# Fitting an antibody to a BrnT family toxin

A glutamate on a surface loop of the target, a BrnT family toxin from Pseudomonadota, is the meeting point for the heavy-chain binding loops of our starting antibody Fv. The light chain lies along the neighbouring strands and the target's C-terminal end. Every structure and outcome here is a computational prediction, and none comes from an assay.

Target sequence: MRVHFDPAKNERNVRNRGLSFELAAEFDFETALVYVDERRDYGETRYVALGLLDGRLHVLCFTEASDGIRVISFRKANSREVSRYAKVESSR

Starting antibody: VH: QVQLVESGGGVVRPGRSLRLSCAASGFETKDYKMNWVRQAPGKGLEWVAYIKYGGKKKYYRDSVKGRFTISRDDSKNTLYLQMNSLRTEDTAVYYCAREYIEDGEDYAIPLYWDVWGLGTTVTVSS VL: DIVMTQSPLSLSVTPGEPASISCRSSQSRGKFGFFFLRDWYLQKPGHSPQLLIYLAAIRASGVPDRFSGSGSGTEYTLKISRVEAEDVGVYYCMQRIKYPYTFGQGTKLEIK

This is the structural model for those sequences.
């Protein structure tokens, strides 16, 4: 799975959050909670995934590409998002 | 305080049209994705259509596609369902439901359907 | 279409006893893992449906903790630890994984 992104957005994310979009290749989609992002009403579907990277919960916003994903944003999860994930995981 | 009230149901012959309305109070419809669900007499729930924010993206179940049109007028806080070429199998109680969207700084995701209307009855019989 | 199959379709329970309703989906996930987009609703006699459980396991606001949801893959369960008279009605599971959204057939719960 290839990871595509805007290099300028990635540089800002590394500067501001210490998190490279390239690390989305290691994101655990298998156990993620994945939603369709309803904020935008454009021609392509945007996804939001709440899932693990190196054992820590992250939020990955992305679109589909022919050979993978295009990352829009990537950050650590907040406490509300952690709580939602924990409730779903404990019910498996 | 938050409420959805449907209207426009009635008894009509096959081939006729009806327009359903769903009036919202206690919240602004512009912030929600809206759904129509129906329930035939003695039967279960069946999703009919939804409409996203802004009103441009609409989705329909196959059995109503081309006959039904969902629309919204957020200035009137109202959702509509225009039902053309009605058939006997369209006989049901029609509910509208709002879909709660969690708005984060960088996304908005649908979580659940928290408010349903009271329902309006459509009967299509010869 | 994803078919949602509930079992049992009818349930008669003595007050204070547990109840369990299962829901099987014909497909467990969408392209990127939407497999937890399952909800449970209760339709009390003469009323509109009301949300009980969303995301398979999370209780909606105001829902008593005697209601719990669980499951993964194709198999999902709603449990009521101790049935009360107010729990009478028809229970529906719903999937929001893939268009068109679909409901189970419903499970009618009655008091013995």
């Amino acid at each position: 799975m290839r990871v595509h992104f805007d290099p300028a957005k990635n540089e800002r994310n590394v500067r501001n959050r210490g998190l490279s979009f390239e690390l989305a290749a290691e994101f655990d989609f298998e156990t993620a909670l994945v939603y369709v992002d309803e904020r935008r009403d454009y021609g392509e579907t945007r996804y939001v995934a709440l899932g693990l990277l190196d054992g820590r919960l992250h939020v990955l916003c992305f679109t589909e590409a022919s050979d993978g994903i295009r990352v829009i944003s990537f950050r650590k999860a907040n406490s509300r998002e952690v709580s939602r994930y924990a409730k779903v995981e404990s019910s498996r | 305080q938050v409420q959805l009230v449907e209207s426009g149901g009635g008894v009509v012959r096959p081939g006729r049209s009806l327009r359903l309305s769903c009036a919202a109070s206690g919240f602004e419809t512009k912030d929600y994705k809206m759904n129509w669900v129906r329930q035939a007499p003695g039967k279960g729930l069946e999703w009919v259509a939804y409409i996203k924010y802004g009103g441009k993206k609409k989705y329909y179940r196959d059995s109503v596609k081309g006959r039904f049109t969902i629309s919204r007028d957020d200035s009137k806080n109202t959702l509509y369902l225009q039902m053309n070429s009605l058939r006997t199998e369209d006989t049901a109680v029609y509910y509208c439901a709002r879909e709660y969207i969690e708005d984060g700084e960088d996304y908005a995701i649908p979580l659940y359907w928290d408010v349903w209307g009271l329902g309006t009855t459509v009967t299509v019989s010869s | 279409d994803i078919v949602m199959t509930q079992s049992p379709l009818s349930l008669s329970v003595t007050p204070g006893e547990p109840a369990s309703i299962s829901c099987r989906s014909s497909q467990s996930r969408g392209k990127f893992g939407f497999f937890f987009l399952r909800d449970w609703y209760l339709q009390k006699p003469g009323h509109s449906p009301q949300l009980l459980i969303y995301l398979a396991a999370i209780r909606a606001s105001g829902v008593p903790d005697r209601f719990s949801g669980s499951g993964s893959g194709t198999e999902y369960t709603l449990k009521i630890s101790r049935v009360e008279a107010e729990d009478v009605g028809v229970y529906y599971c719903m999937q929001r994984i893939k268009y068109p959204y679909t409901f189970g057939q419903g499970t009618k719960l009655e008091i013995k």

Antibody residues are marked HC (heavy chain) or LC (light chain) and numbered sequentially along each chain. Unmarked residues belong to the target. Each trial is compared with the current lead, initially the starting antibody.

## The strand face and the acidic loop

LC Phe32, in CDR-L1, rests against the target's Tyr47, Phe62, Glu64 and Ile69. What happens with isoleucine in place of LC Phe32?

Predicted affinity falls, and the mutation is dropped. Isoleucine keeps Phe62 and Ile69 but loses the others, suggesting that a broad ring covers this largely hydrophobic patch better.

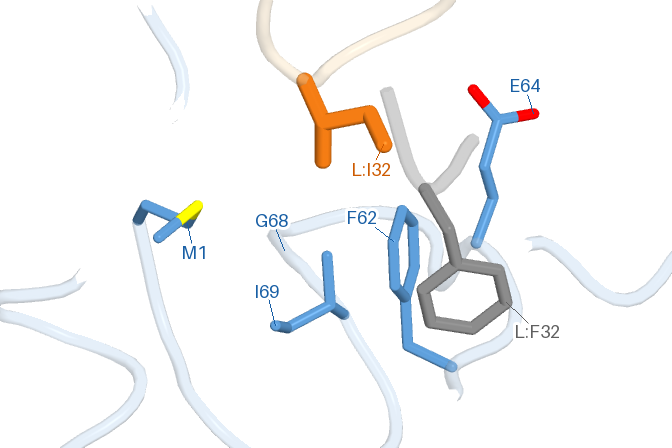
Isoleucine (orange) in place of LC Phe32 (gray), with target residues including Phe62, Glu64 and Ile69 in blue. Throughout, dashed lines are the polar contacts of just the one model drawn; the text goes by what most predictions agree on, which may be fewer bonds.

HC Lys57, in CDR-H2, leans on Asp41. How does methionine fare in place of HC Lys57?

It is predicted to be neutral and is not kept. Methionine also lies against Asp41, so the positive charge seems to add little.

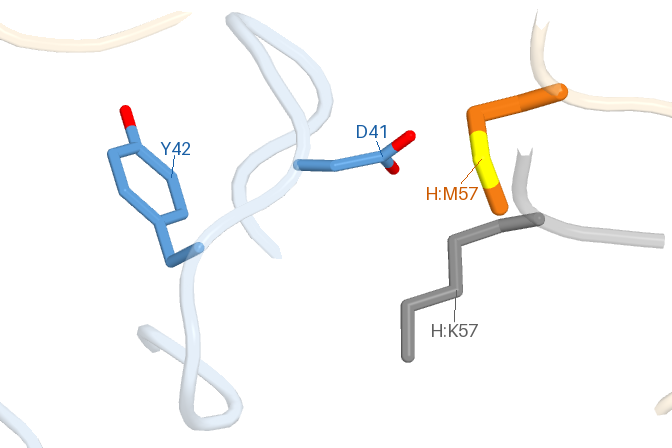
Methionine in place of HC Lys57, with Asp41 and Tyr42.

HC Tyr107, in CDR-H3, touches Val48 and Val59 and hydrogen-bonds to Glu81. What follows from histidine in place of HC Tyr107, together with threonine in place of LC Phe32 on the Phe62 patch?

This design is less likely to bind, by the model, so the current lead stands. Histidine retains only Val48, threonine merely grazes its patch, and LC Lys31 loses its salt bridge to Glu64. Removing the phenylalanine ring may again be costly, but the two effects cannot be separated.

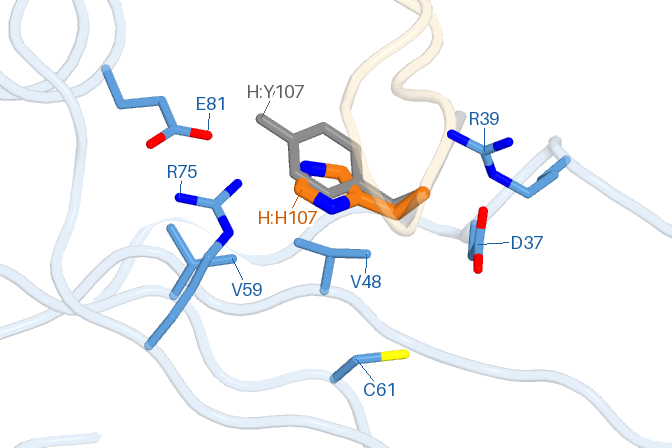
Histidine in place of HC Tyr107, with Val48, Val59 and Glu81.

HC Lys52 forms a salt bridge with Glu38, the glutamate we began with, while LC Phe34 lies across Val34, Tyr35, Val36 and Tyr47. What about histidine in place of HC Lys52 and tyrosine in place of LC Phe34?

Predicted binding is about unchanged, and neither is kept. Histidine hydrogen-bonds to the Glu38 backbone, while tyrosine only skims the target. Neither original set of contacts appears essential.

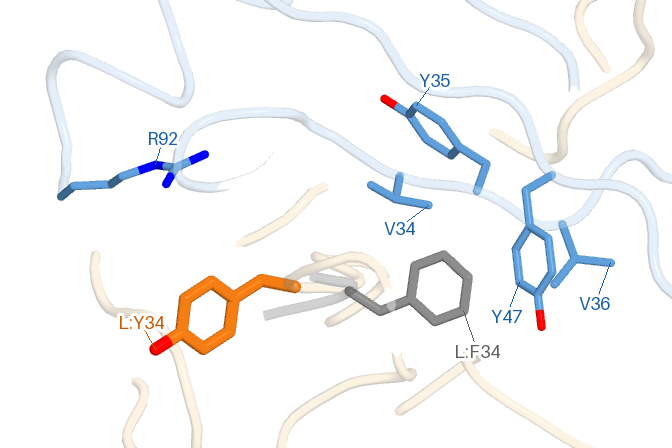
Tyrosine in place of LC Phe34, with Val34, Tyr35, Val36 and Tyr47.

Back at the contact with Asp41, what does arginine do in place of HC Lys57?

Predicted affinity stays about level, and the current lead is retained. Arginine adds a salt bridge to Asp41, though some light-chain contacts slip. As with methionine, charge here seems to matter little, perhaps because water competes for surface ion pairs.

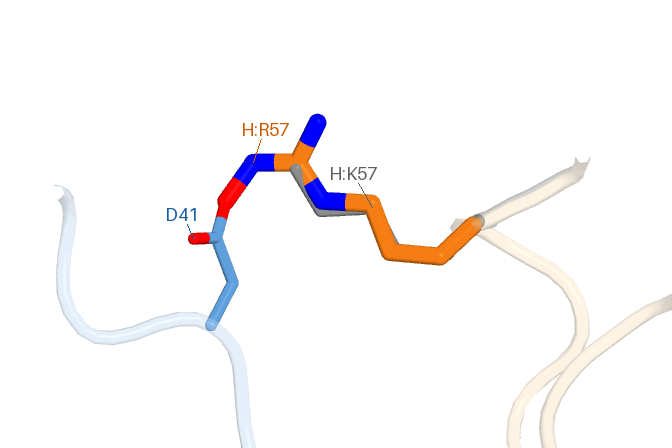
Arginine in place of HC Lys57, with Asp41.

Next door, HC Lys56 only brushes Asp41. Does tyrosine in place of HC Lys56 make a difference?

The mutation is predicted to be harmless but no help, and is left behind. Tyrosine finds no lasting partner, as fits a position on the rim.

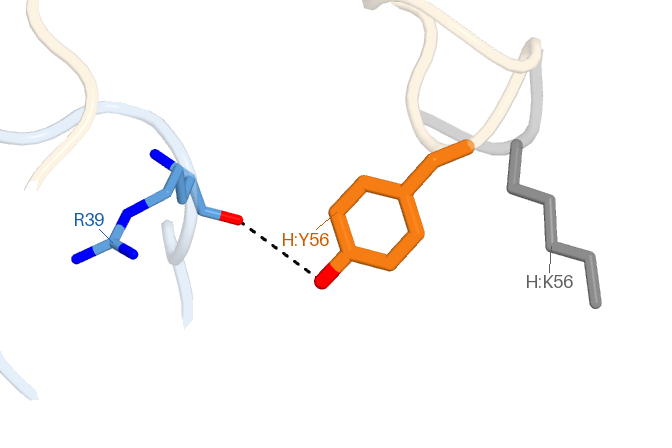
Tyrosine in place of HC Lys56, with Arg39.

## The C-terminal helix and the edges of the site

LC Ile58, in CDR-L2, sits against Lys87 and Val88 at the end of the target's helix. What comes of asparagine in place of LC Ile58?

Predicted binding is reduced, so isoleucine stays. Asparagine hardly reaches either residue, and HC Leu111 loses Arg84. In this pose, nonpolar packing probably helps seat the antibody on the helix.

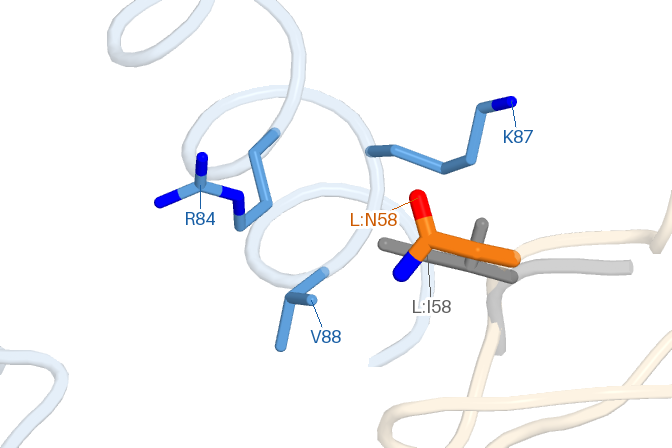
Asparagine in place of LC Ile58, with Arg84, Lys87 and Val88.

HC Tyr53, in CDR-H2, rests on Glu38. How does the design respond to asparagine in place of HC Tyr53?

It is about as likely to bind, by the model, and the mutation is set aside. Asparagine makes no steady contact, so the ring appears dispensable.

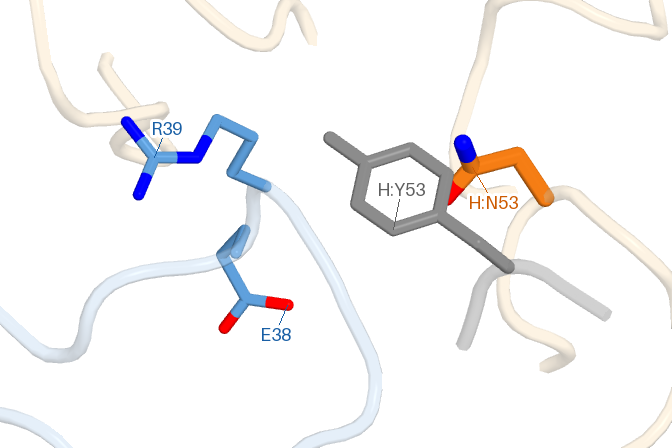
Asparagine in place of HC Tyr53, with Glu38 and Arg39.

HC Leu111, in CDR-H3, lies against Arg84. What would you expect from tryptophan in place of HC Leu111?

It is predicted to be deleterious and is discarded. Tryptophan still meets Arg84, but the pose shifts and LC Arg29 loses its salt bridge to Glu30. The larger ring may fit only by displacing the antibody.

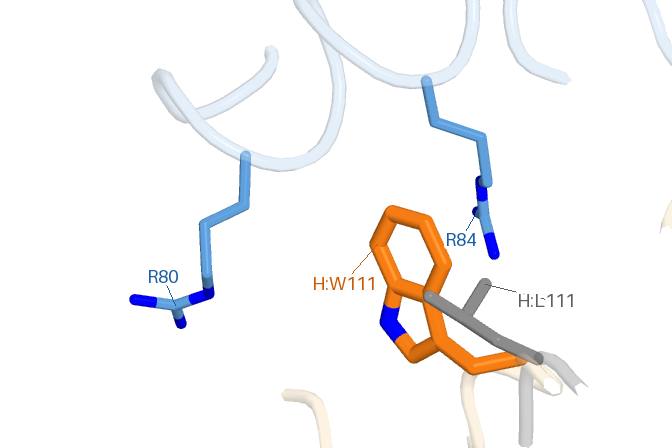
Tryptophan in place of HC Leu111, with Arg80 and Arg84.

HC Gly104, in CDR-H3, hydrogen-bonds through its backbone to Arg39. What if we put leucine in place of HC Gly104 and, beside Glu38, alanine in place of HC Tyr53?

The pair is predicted to be neutral and is not carried forward. Alanine loses touch with the target, while leucine gives up the Arg39 bond and settles against Glu81. Gains and losses may roughly cancel.

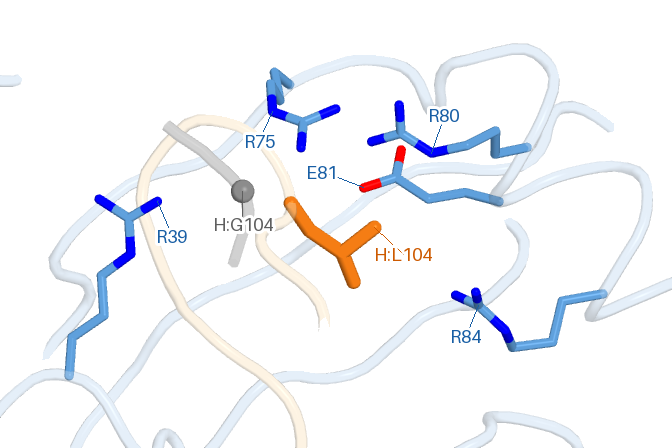
Leucine in place of HC Gly104, with Arg39, Arg80, Glu81 and Arg84.

LC Gly33 grazes Ala32 and Val34. How does tyrosine in place of LC Gly33 fare alongside glutamine in place of LC Ile58, the neighbour of Lys87 and Val88?

Together they are predicted to be harmful, and both are dropped. Tyrosine finds no stable contact. Glutamine keeps both neighbours and hydrogen-bonds to Ser91, but heavy-chain packing on Glu38, Val48 and Arg84 is partly lost. The local contacts do not explain the decline, and either mutation could be responsible.

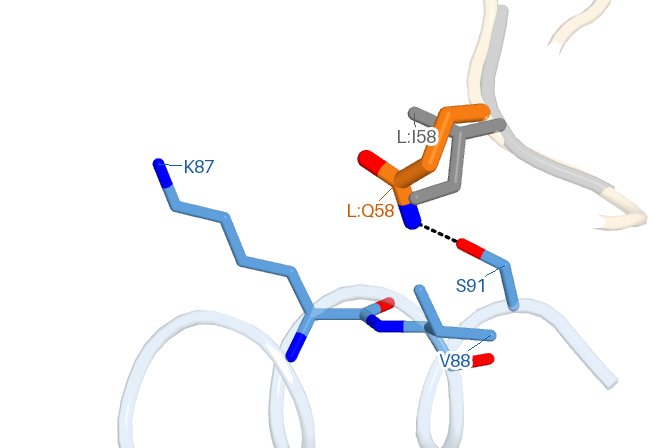
Glutamine in place of LC Ile58, with Lys87, Val88 and Ser91.

LC Phe35 makes only glancing contact with Glu30, Ala32 and Arg92. What is the effect of leucine in place of LC Phe35?

Predicted binding is essentially unchanged, so the current lead remains. Leucine has no steady partner, and there was probably little to lose.

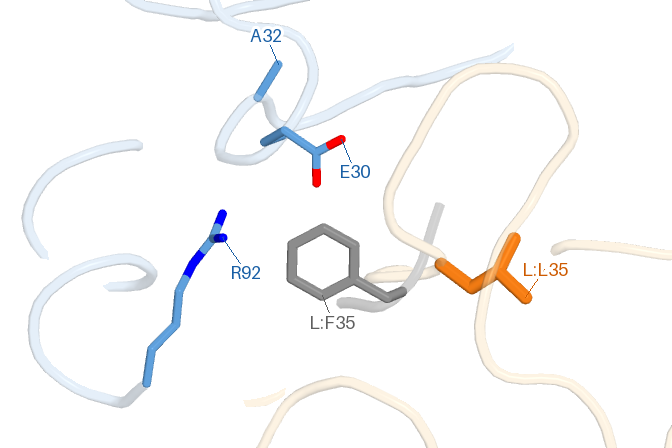
Leucine in place of LC Phe35, with Glu30, Ala32 and Arg92.

## The CDR3 loops and the target's arginines

HC Tyr107 still contacts Val48, Val59 and Glu81. What happens with glycine in place of HC Tyr107?

Predicted affinity rises sharply, and this becomes the current lead. Glycine itself scarcely touches the target, but the pose shifts. HC Asp106 now meets Ser73 and makes a backbone hydrogen bond to Arg75, and HC Ile109 reaches Leu50, while HC Lys33 and HC Lys52 lose their salt bridges to Glu38. Removing the ring, or freeing the backbone, probably lets CDR-H3 settle differently. A side chain with good contacts can still hold back its neighbours.

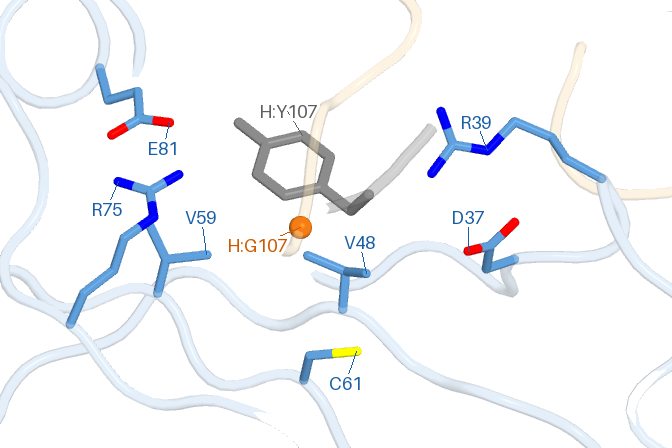
Glycine in place of HC Tyr107, with Val48, Val59, Arg75 and Glu81.

In this pose, the backbone of HC Ala108 hydrogen-bonds to Tyr35. What does leucine bring in place of HC Ala108?

Predicted binding is greatly reduced, and alanine stays. Leucine lies against Arg39 without the Tyr35 bond, and HC Asp106 leaves Ser73, despite gaining a salt bridge to Arg75. Added bulk likely disturbs the seating of the loop.

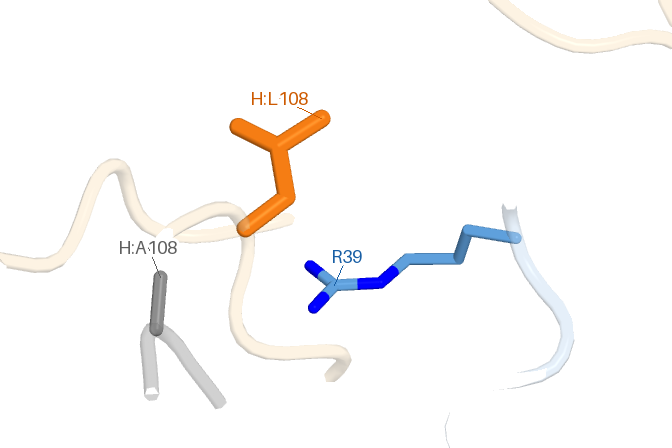
Leucine in place of HC Ala108, with Arg39.

LC Ile97, in CDR-L3, just brushes Val36. Does phenylalanine in place of LC Ile97 matter?

It is predicted to be helpful and joins the current lead. The ring has no steady target contact, yet HC Lys33 and HC Lys52 regain their salt bridges to Glu38, and the latter also pairs with Asp41. Some CDR-H3 contacts are lost. The benefit seems indirect, perhaps arising from how the antibody's chains fit together.

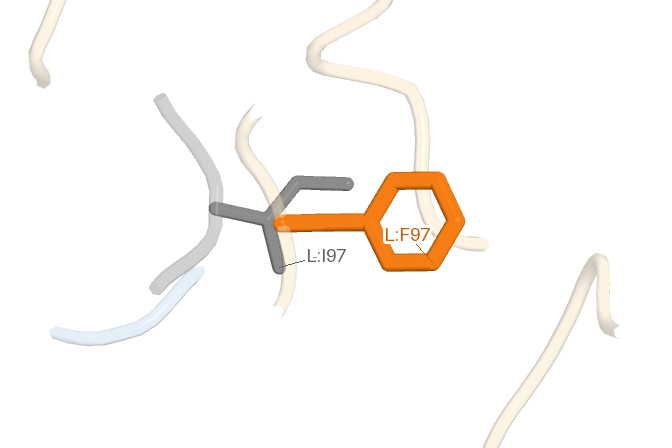
Phenylalanine in place of LC Ile97, with no target residue close enough to show.

HC Gly104 still bonds to Arg39, and LC Ile58 now rests on Lys87 alone. What results from glutamate in place of HC Gly104 with asparagine in place of LC Ile58?

The design is more likely to bind, by the model, and both are kept. Glutamate forms salt bridges with Arg80 and Arg84 and a hydrogen bond with Asn78, which plausibly outweigh its closeness to the like-charged Glu81. Asparagine hydrogen-bonds to Lys87. Alone in the earlier pose it was predicted to be harmful, so it may suit the new pose or simply be carried by the glutamate.

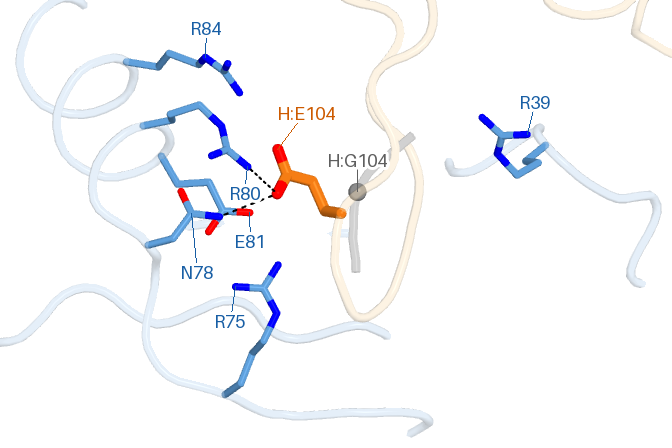
Glutamate in place of HC Gly104, with Asn78, Arg80, Glu81 and Arg84.

## The whole interface

The best design carries HC Glu104, HC Gly107, LC Asn58 and LC Phe97. Its predicted binding is greatly improved over the start, and its interface is modelled with confidence.

Final antibody: VH: QVQLVESGGGVVRPGRSLRLSCAASGFETKDYKMNWVRQAPGKGLEWVAYIKYGGKKKYYRDSVKGRFTISRDDSKNTLYLQMNSLRTEDTAVYYCAREYIEDEEDGAIPLYWDVWGLGTTVTVSS VL: DIVMTQSPLSLSVTPGEPASISCRSSQSRGKFGFFFLRDWYLQKPGHSPQLLIYLAANRASGVPDRFSGSGSGTEYTLKISRVEAEDVGVYYCMQRFKYPYTFGQGTKLEIK

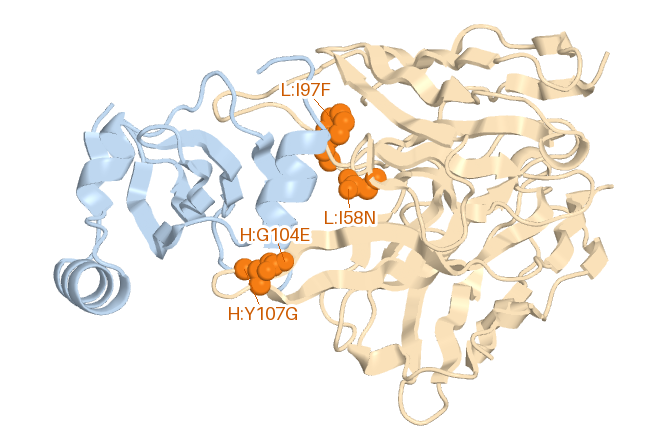
The final complex, with the target pale blue, the antibody pale orange and the side chains that differ from the start as orange spheres.

The predictions favor an acidic CDR-H3 facing the target's arginines. HC Glu102 and HC Glu104 pair with Arg80 and Arg84, HC Asp103 with Arg39, HC Glu105 with Arg17, and HC Asp106 with Arg17 and Arg75. Small residues should follow, glycine at HC 107 and alanine at HC 108, before nonpolar HC Ile109 and HC Pro110 cover Tyr35. HC Lys33 supplies a positive partner for Glu38.

On the light chain, they favor an aromatic ring at LC 32 over Tyr47, Phe62 and Ile69, and phenylalanine at LC 97, away from the target. Further hydrophobic CDR-L1 residues line the strand around Val34 and Tyr35. The choice at LC 58 needs judging in context, while the CDR-H2 positions tried appear tolerant.

The predictions argue against bulk at HC 107 or HC 108, tryptophan at HC 111, and a smaller, nonaromatic side chain at LC 32.